Interface swaps in a nanobody against an HMA domain-containing protein

The target was an HMA domain-containing protein from Flavobacteriales.

Target sequence: MDNTNIQFKTNLNCSNCVGKVTADLNEAVGEGQWTVDTTVSDKILTVKNDALTAEEVVNIIKKKGFKAESL

Starting nanobody, numbered sequentially along the chain: QVQLVESGGGSVQAGGSLRLSCAASGYTASTKPMGWFRQAPGKEREGVAALIALVDMTYYADSVKGRFTVSLDNAKNTVYLQMNSLKPEDTALYYCAAAARFRRRYLAASSYNYWGQGTQVTVSA

Predicted structure:
Amino acid sequence: MDNTNIQFKTNLNCSNCVGKVTADLNEAVGEGQWTVDTTVSDKILTVKNDALTAEEVVNIIKKKGFKAESL
Amino acid sequence: QVQLVESGGGSVQAGGSLRLSCAASGYTASTKPMGWFRQAPGKEREGVAALIALVDMTYYADSVKGRFTVSLDNAKNTVYLQMNSLKPEDTALYYCAAAARFRRRYLAASSYNYWGQGTQVTVSA
Repeated sequence: MDNTNIQFKTNLNCSNCVGKVTADLNEAVGEGQWTVDTTVSDKILTVKNDALTAEEVVNIIKKKGFKAESL
Repeated sequence: QVQLVESGGGSVQAGGSLRLSCAASGYTASTKPMGWFRQAPGKEREGVAALIALVDMTYYADSVKGRFTVSLDNAKNTVYLQMNSLKPEDTALYYCAAAARFRRRYLAASSYNYWGQGTQVTVSA
């Protein structure tokens, strides 16, 4: 598979914050198809396929009360 | 087991309205894609509307935009298609469809895994 990685700046600052979006991201893009790098200031969410548009990913994050902006 | 049961079809005069229902079981409409399709005699099945509730998005074929509205009653796990300003060309067998996963092209039949039996809509001039 050609991996189309789409990245987002987020405010998912901690493991509990990531936990609040985990079920919806797993449902929409698949387990193992996304990661959040909390070791950087921008808390980068990487989505590893094109099942969703960038707007759709942002909507998932916003529904849980967080922010996301596609890079 | 996923089961989709459409209802609400019938005969109306042009300009009238109908609301179709799709009661789903074994499938959670609030988290996975649902679509409405139609097929007229001698024609290919075409996508009409889709509801992607998890991401708060809806999609419509150009031929029905402004006239049809898809919605969800989460408590009843039932998806509706409100059809207003109906035209004779809307005459078709209408199907509810459900997808096992998210895929783009929500108005393409190939994106959907589960199908109902269909409900007939007939619009007379």

All structures and outcomes here were computed rather than measured, with each effect judged by comparing predicted interfaces.

Round 1 made a conservative swap in each binding loop: T31S in CDR1, L54V in CDR2 and F102Y in CDR3. The starting nanobody, the first baseline, had no reliable placement on the target, so the old residues had no contacts to read. Predicted affinity was lower, and the variant was also unplaced.

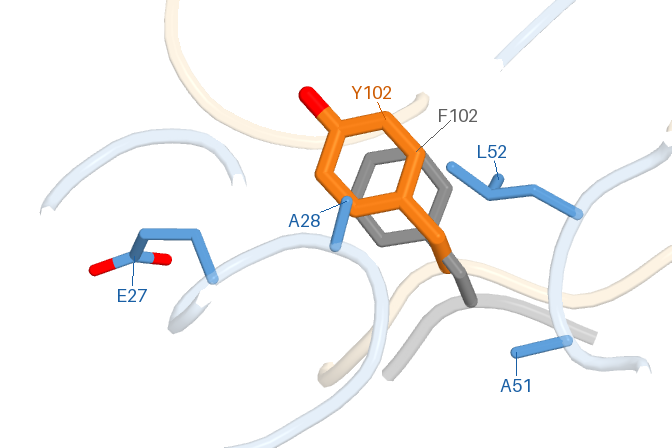
F102Y near target E27, A28 and L52, with the old side chain gray, the new one orange and target residues blue. Throughout, dashed lines are the polar contacts of just the one model drawn; only those that persist from model to model count as bonds in the text.

Round 2 removed three charges from the starting design, through D56G in CDR2 and R103H and R104S in CDR3. The modelled interface deteriorated, with no trustworthy geometry to show why.

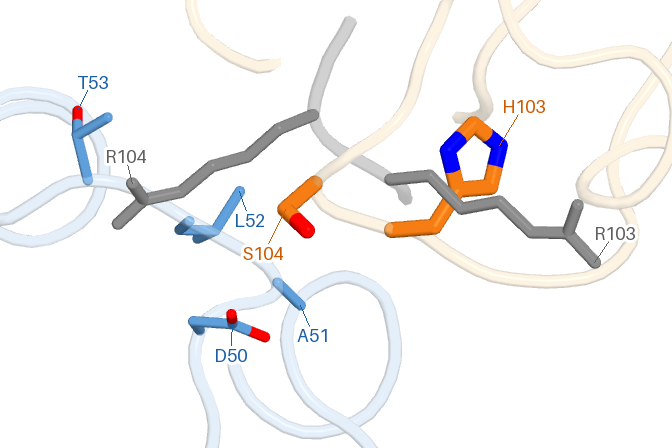
R103H and R104S beside target D50, A51, L52 and T53.

In round 3, L54M and V55I reshaped two hydrophobic CDR2 side chains, while Y106L removed an aromatic ring from CDR3. The combination had lower predicted affinity and still no settled position.

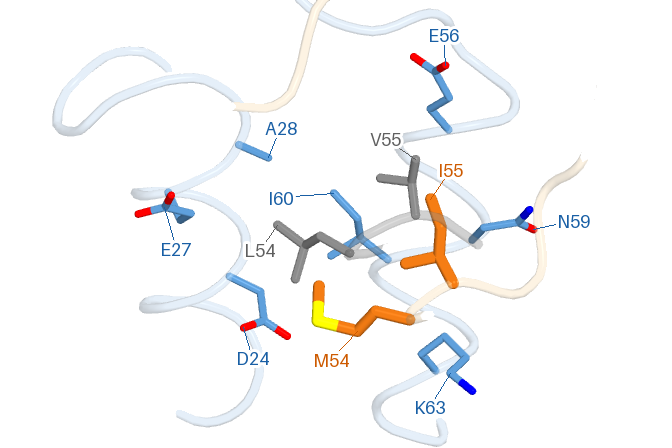
L54M and V55I with target D24, E27, E56 and I60.

Round 4 tried L54H alone, putting a polar ring in CDR2. The modelled interface deteriorated. Leucine may have suited the position better, though no dependable contacts supported that reading.

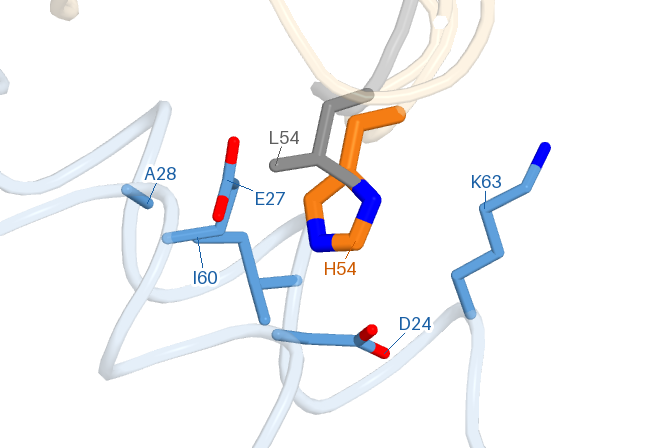
L54H near target D24, E27 and K63.

Round 5 paired F102L with Y106F, leaving both CDR3 positions hydrophobic. Predicted affinity came out lower, and the docking remained uncertain.

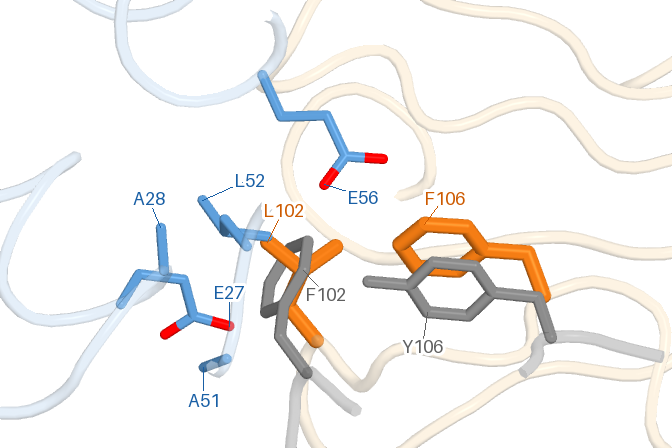
F102L and Y106F with target A28, L52 and E56.

Round 6 took a positive charge from CDR1 with K32T and replaced a CDR3 ring with a flexible chain through F102M. The modelled interface deteriorated, again without an interpretable complex, and the starting design remained the baseline.

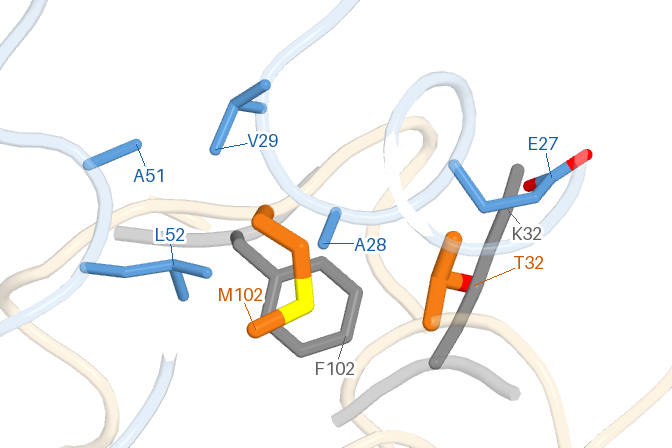
K32T and F102M near target E27, A28 and L52.

Round 7 combined T28I in CDR1 with F102W and Y106R in CDR3, all at positions with no assignable contacts. Predicted affinity was higher, and this became the baseline. The nanobody now took up a defined position. Its W102 lay against target A28 and L52 and hydrogen-bonded to target E27, while its R106 formed a salt bridge with target E56 and a hydrogen bond to the backbone of target A51. Binder I28 made no consistent contact. An indole offers both a broad hydrophobic face and a hydrogen-bond donor, and arginine complements an acidic surface, so the CDR3 pair seemed the likely cause, although no swap was isolated.

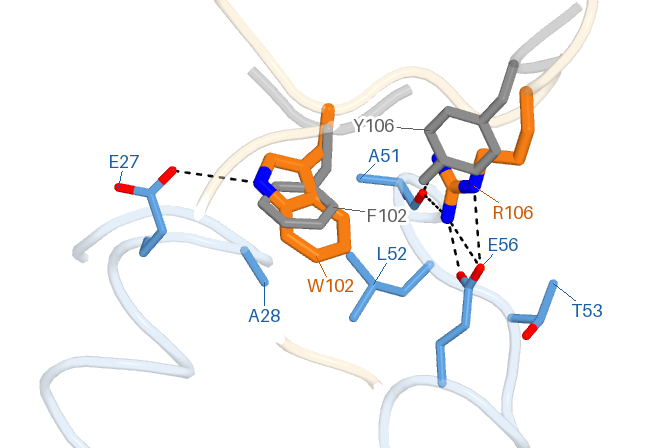
F102W and Y106R with target E27, A28, A51, L52 and E56.

Round 8 made T31N, where threonine only grazed target E27, and R106H, where arginine held target E56 and A51. The modelled interface deteriorated. Binder N31 rested against target E27, and binder M57 and R104 gained contacts, but H106 kept only a hydrogen bond to target E56. Losing arginine's charge and reach probably outweighed the additions.

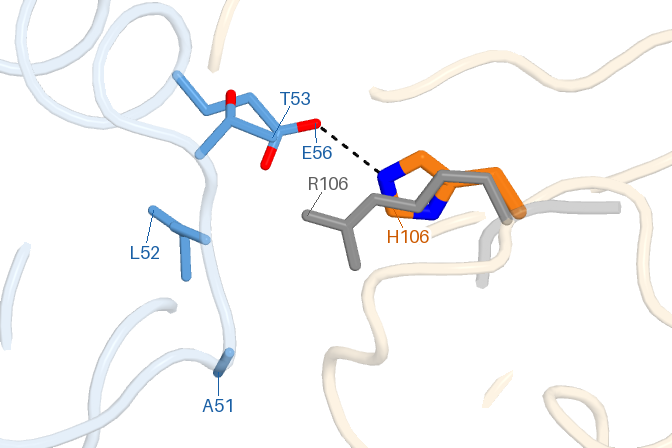
R106H beside target A51 and E56.

Round 9 tested D56Y in CDR2, where the aspartate lay against target K63 and formed a salt bridge with it. Predicted affinity was essentially unchanged, and the baseline stayed. Tyrosine still touched that lysine, but the salt bridge went, as did a hydrogen bond to it from the backbone of binder A53. Packing by the ring may have offset those losses.

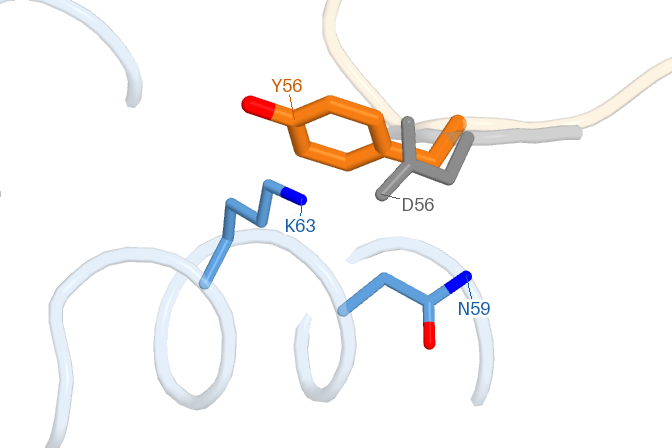
D56Y with target N59 and K63.

Round 10 brought Y59F in CDR2, at a tyrosine hydrogen-bonded to target E56, and R101I in CDR3, at an arginine with no stable target partner. Predicted affinity was lower, and the nanobody could no longer be placed reliably. The missing hydroxyl was a plausible cause, but an effect of R101I on loop shape could not be excluded.

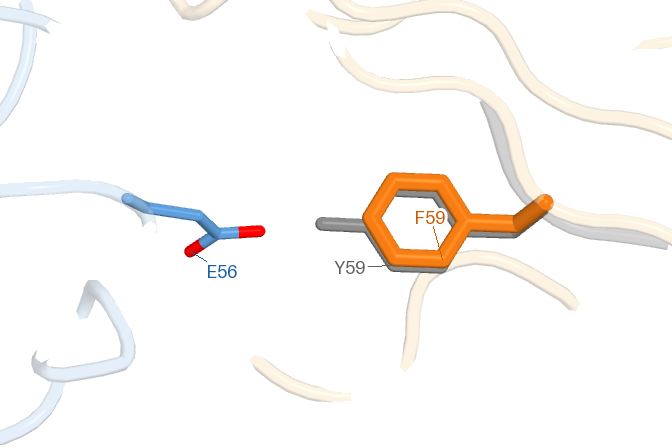
Y59F beside target E56.

Round 11 introduced L54Y, M57I and R103D. In CDR2, the leucine had rested on target D24 and E27, its backbone bonded to target K63, and the methionine had lain against target E55; the CDR3 arginine only brushed target A51. The modelled interface deteriorated and lost its defined arrangement. A bulky ring, a branched side chain or a new acid near an acidic surface could each have been responsible.

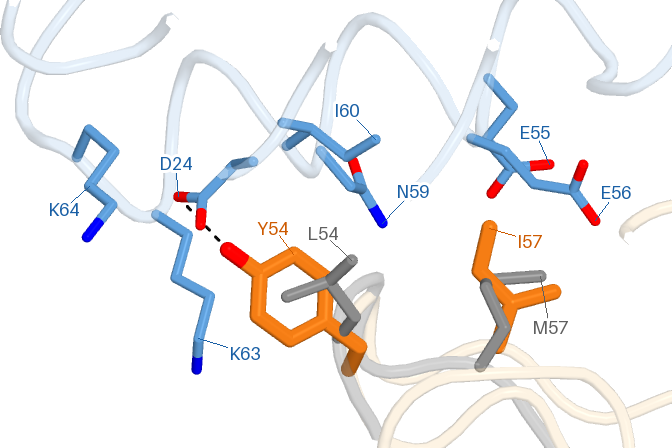
L54Y and M57I near target D24, E55 and K63.

Round 12 used I52A to shorten a CDR2 side chain that scarcely reached target E56. The modelled interface improved, and the swap was carried forward. Alanine made no persistent target contact, so direct interactions did not explain the gain. Perhaps the smaller residue let its neighbours settle around that glutamate.

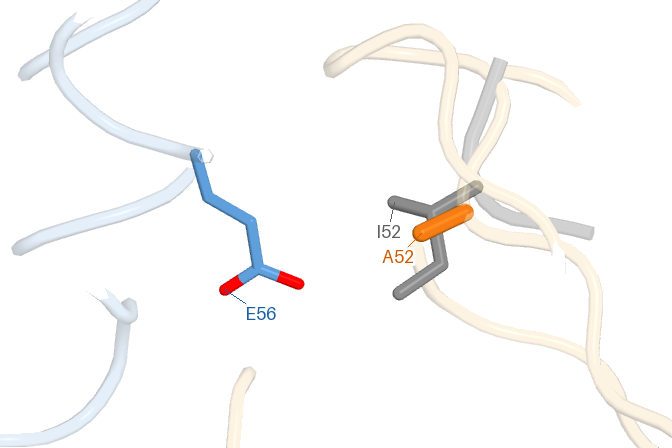
I52A near target E56.

Round 13 combined D56M, replacing the aspartate paired with target K63, and R105E, at a CDR3 position without regular target contact. Predicted affinity was higher, and both swaps entered the baseline. Binder M56 lay across target N59 and K63. Elsewhere, binder W102 regained its hydrogen bond to target E27, and binder R104 picked up packing against target T53 while losing a salt bridge to target D50. Methionine's broader packing may have helped, but its share could not be separated from that of the charge reversal.

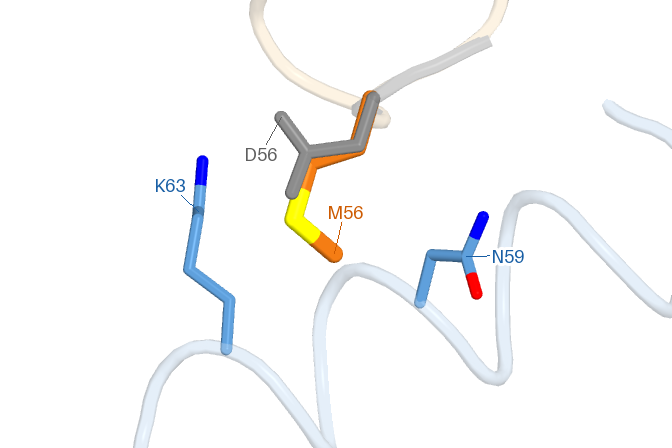
D56M with target N59 and K63.

Round 14 made K32R, L54R and R106Y. The CDR1 lysine had formed a salt bridge with target E27, the leucine had leaned on target D24 and E27, and the arginine had linked target A51 and E56. Predicted affinity was far lower, and no credible docking survived. Tyrosine could not have kept the salt bridge to target E56, and two arginines may have crowded target E27 despite their favorable charge.

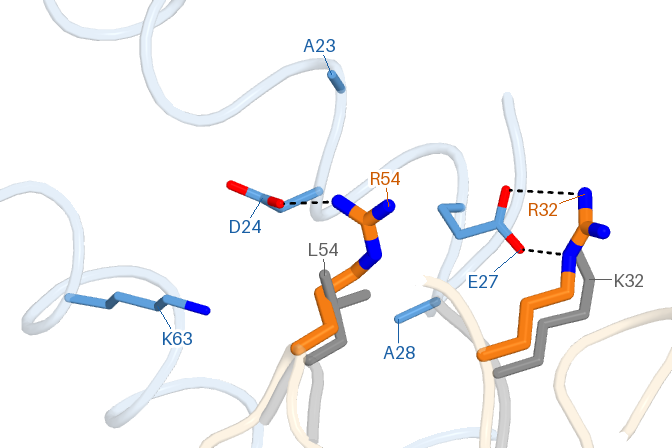
K32R and L54R near target D24, E27 and K63.

Round 15 tried M56Q, exchanging the methionine that spanned target N59 and K63 for a polar residue of similar length. The modelled interface held about level, and methionine was retained. Glutamine touched only target K63, suggesting that the extra contact with target N59 mattered little.

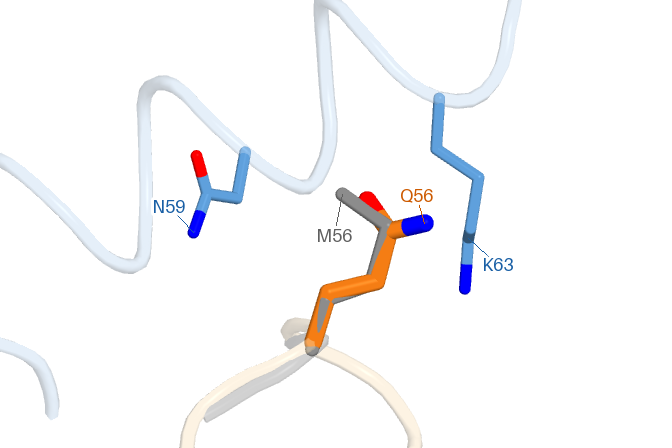
M56Q beside target N59 and K63.

Round 16 tested V55R in CDR2. The valine had nestled among target L52, E56 and I60, with its backbone hydrogen-bonded to target N59. The modelled interface deteriorated sharply, and the swap was dropped. With no reliable placement left, the likeliest inference was that a long, charged side chain could not fit this compact, largely hydrophobic site, even with glutamates nearby.

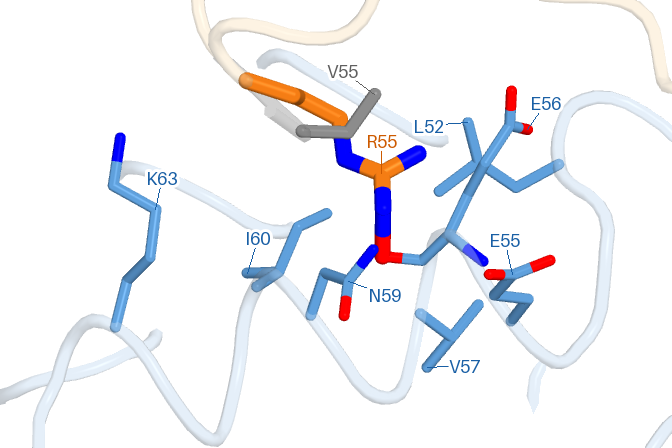
V55R among target L52, E56, N59 and I60.

The best design overall came from round 13 and carried T28I, I52A, D56M, F102W, R105E and Y106R. Its predicted affinity was far higher than that of the starting nanobody, though its interface was modelled with only moderate confidence.

Final sequence: QVQLVESGGGSVQAGGSLRLSCAASGYIASTKPMGWFRQAPGKEREGVAALAALVMMTYYADSVKGRFTVSLDNAKNTVYLQMNSLKPEDTALYYCAAAARWRRERLAASSYNYWGQGTQVTVSA

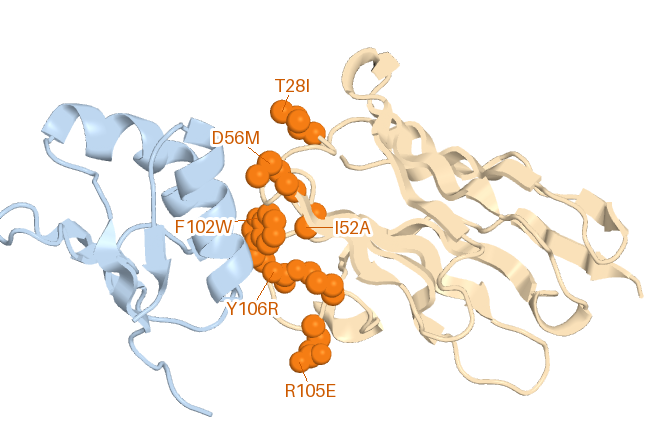
The whole final complex, with the target pale blue, the binder pale orange and side chains that differ from the start as orange spheres.

Against this target, the predictions favored compact hydrophobic packing surrounded by well-placed partners for the acidic residues. In CDR2, that meant a small hydrophobic residue at binder position 55 against target L52 and I60, leucine at binder position 54 beside target D24 and E27, and probably the hydroxyl of binder Y59 for target E56, with binder M57 resting on target E55. In CDR3, they favored tryptophan at 102 over target A28 and L52, and arginine at 106 reaching target E56 and A51, while binder R104 held the target loop at D50 and T53. From CDR1, K32 supplied the countercharge for target E27. Several of these preferences rested on contacts and grouped swaps rather than isolated tests.

Binder position 52 did better with alanine than isoleucine, and binder position 56 tolerated varied side chains that could lie along target K63, with no apparent need for a salt bridge. The predictions argued against replacing binder R106 with a ring, putting bulky or polar residues at binder position 54, and forcing arginine into position 55. Positive charge appeared useful on this acidic surface only where the side chain also fit.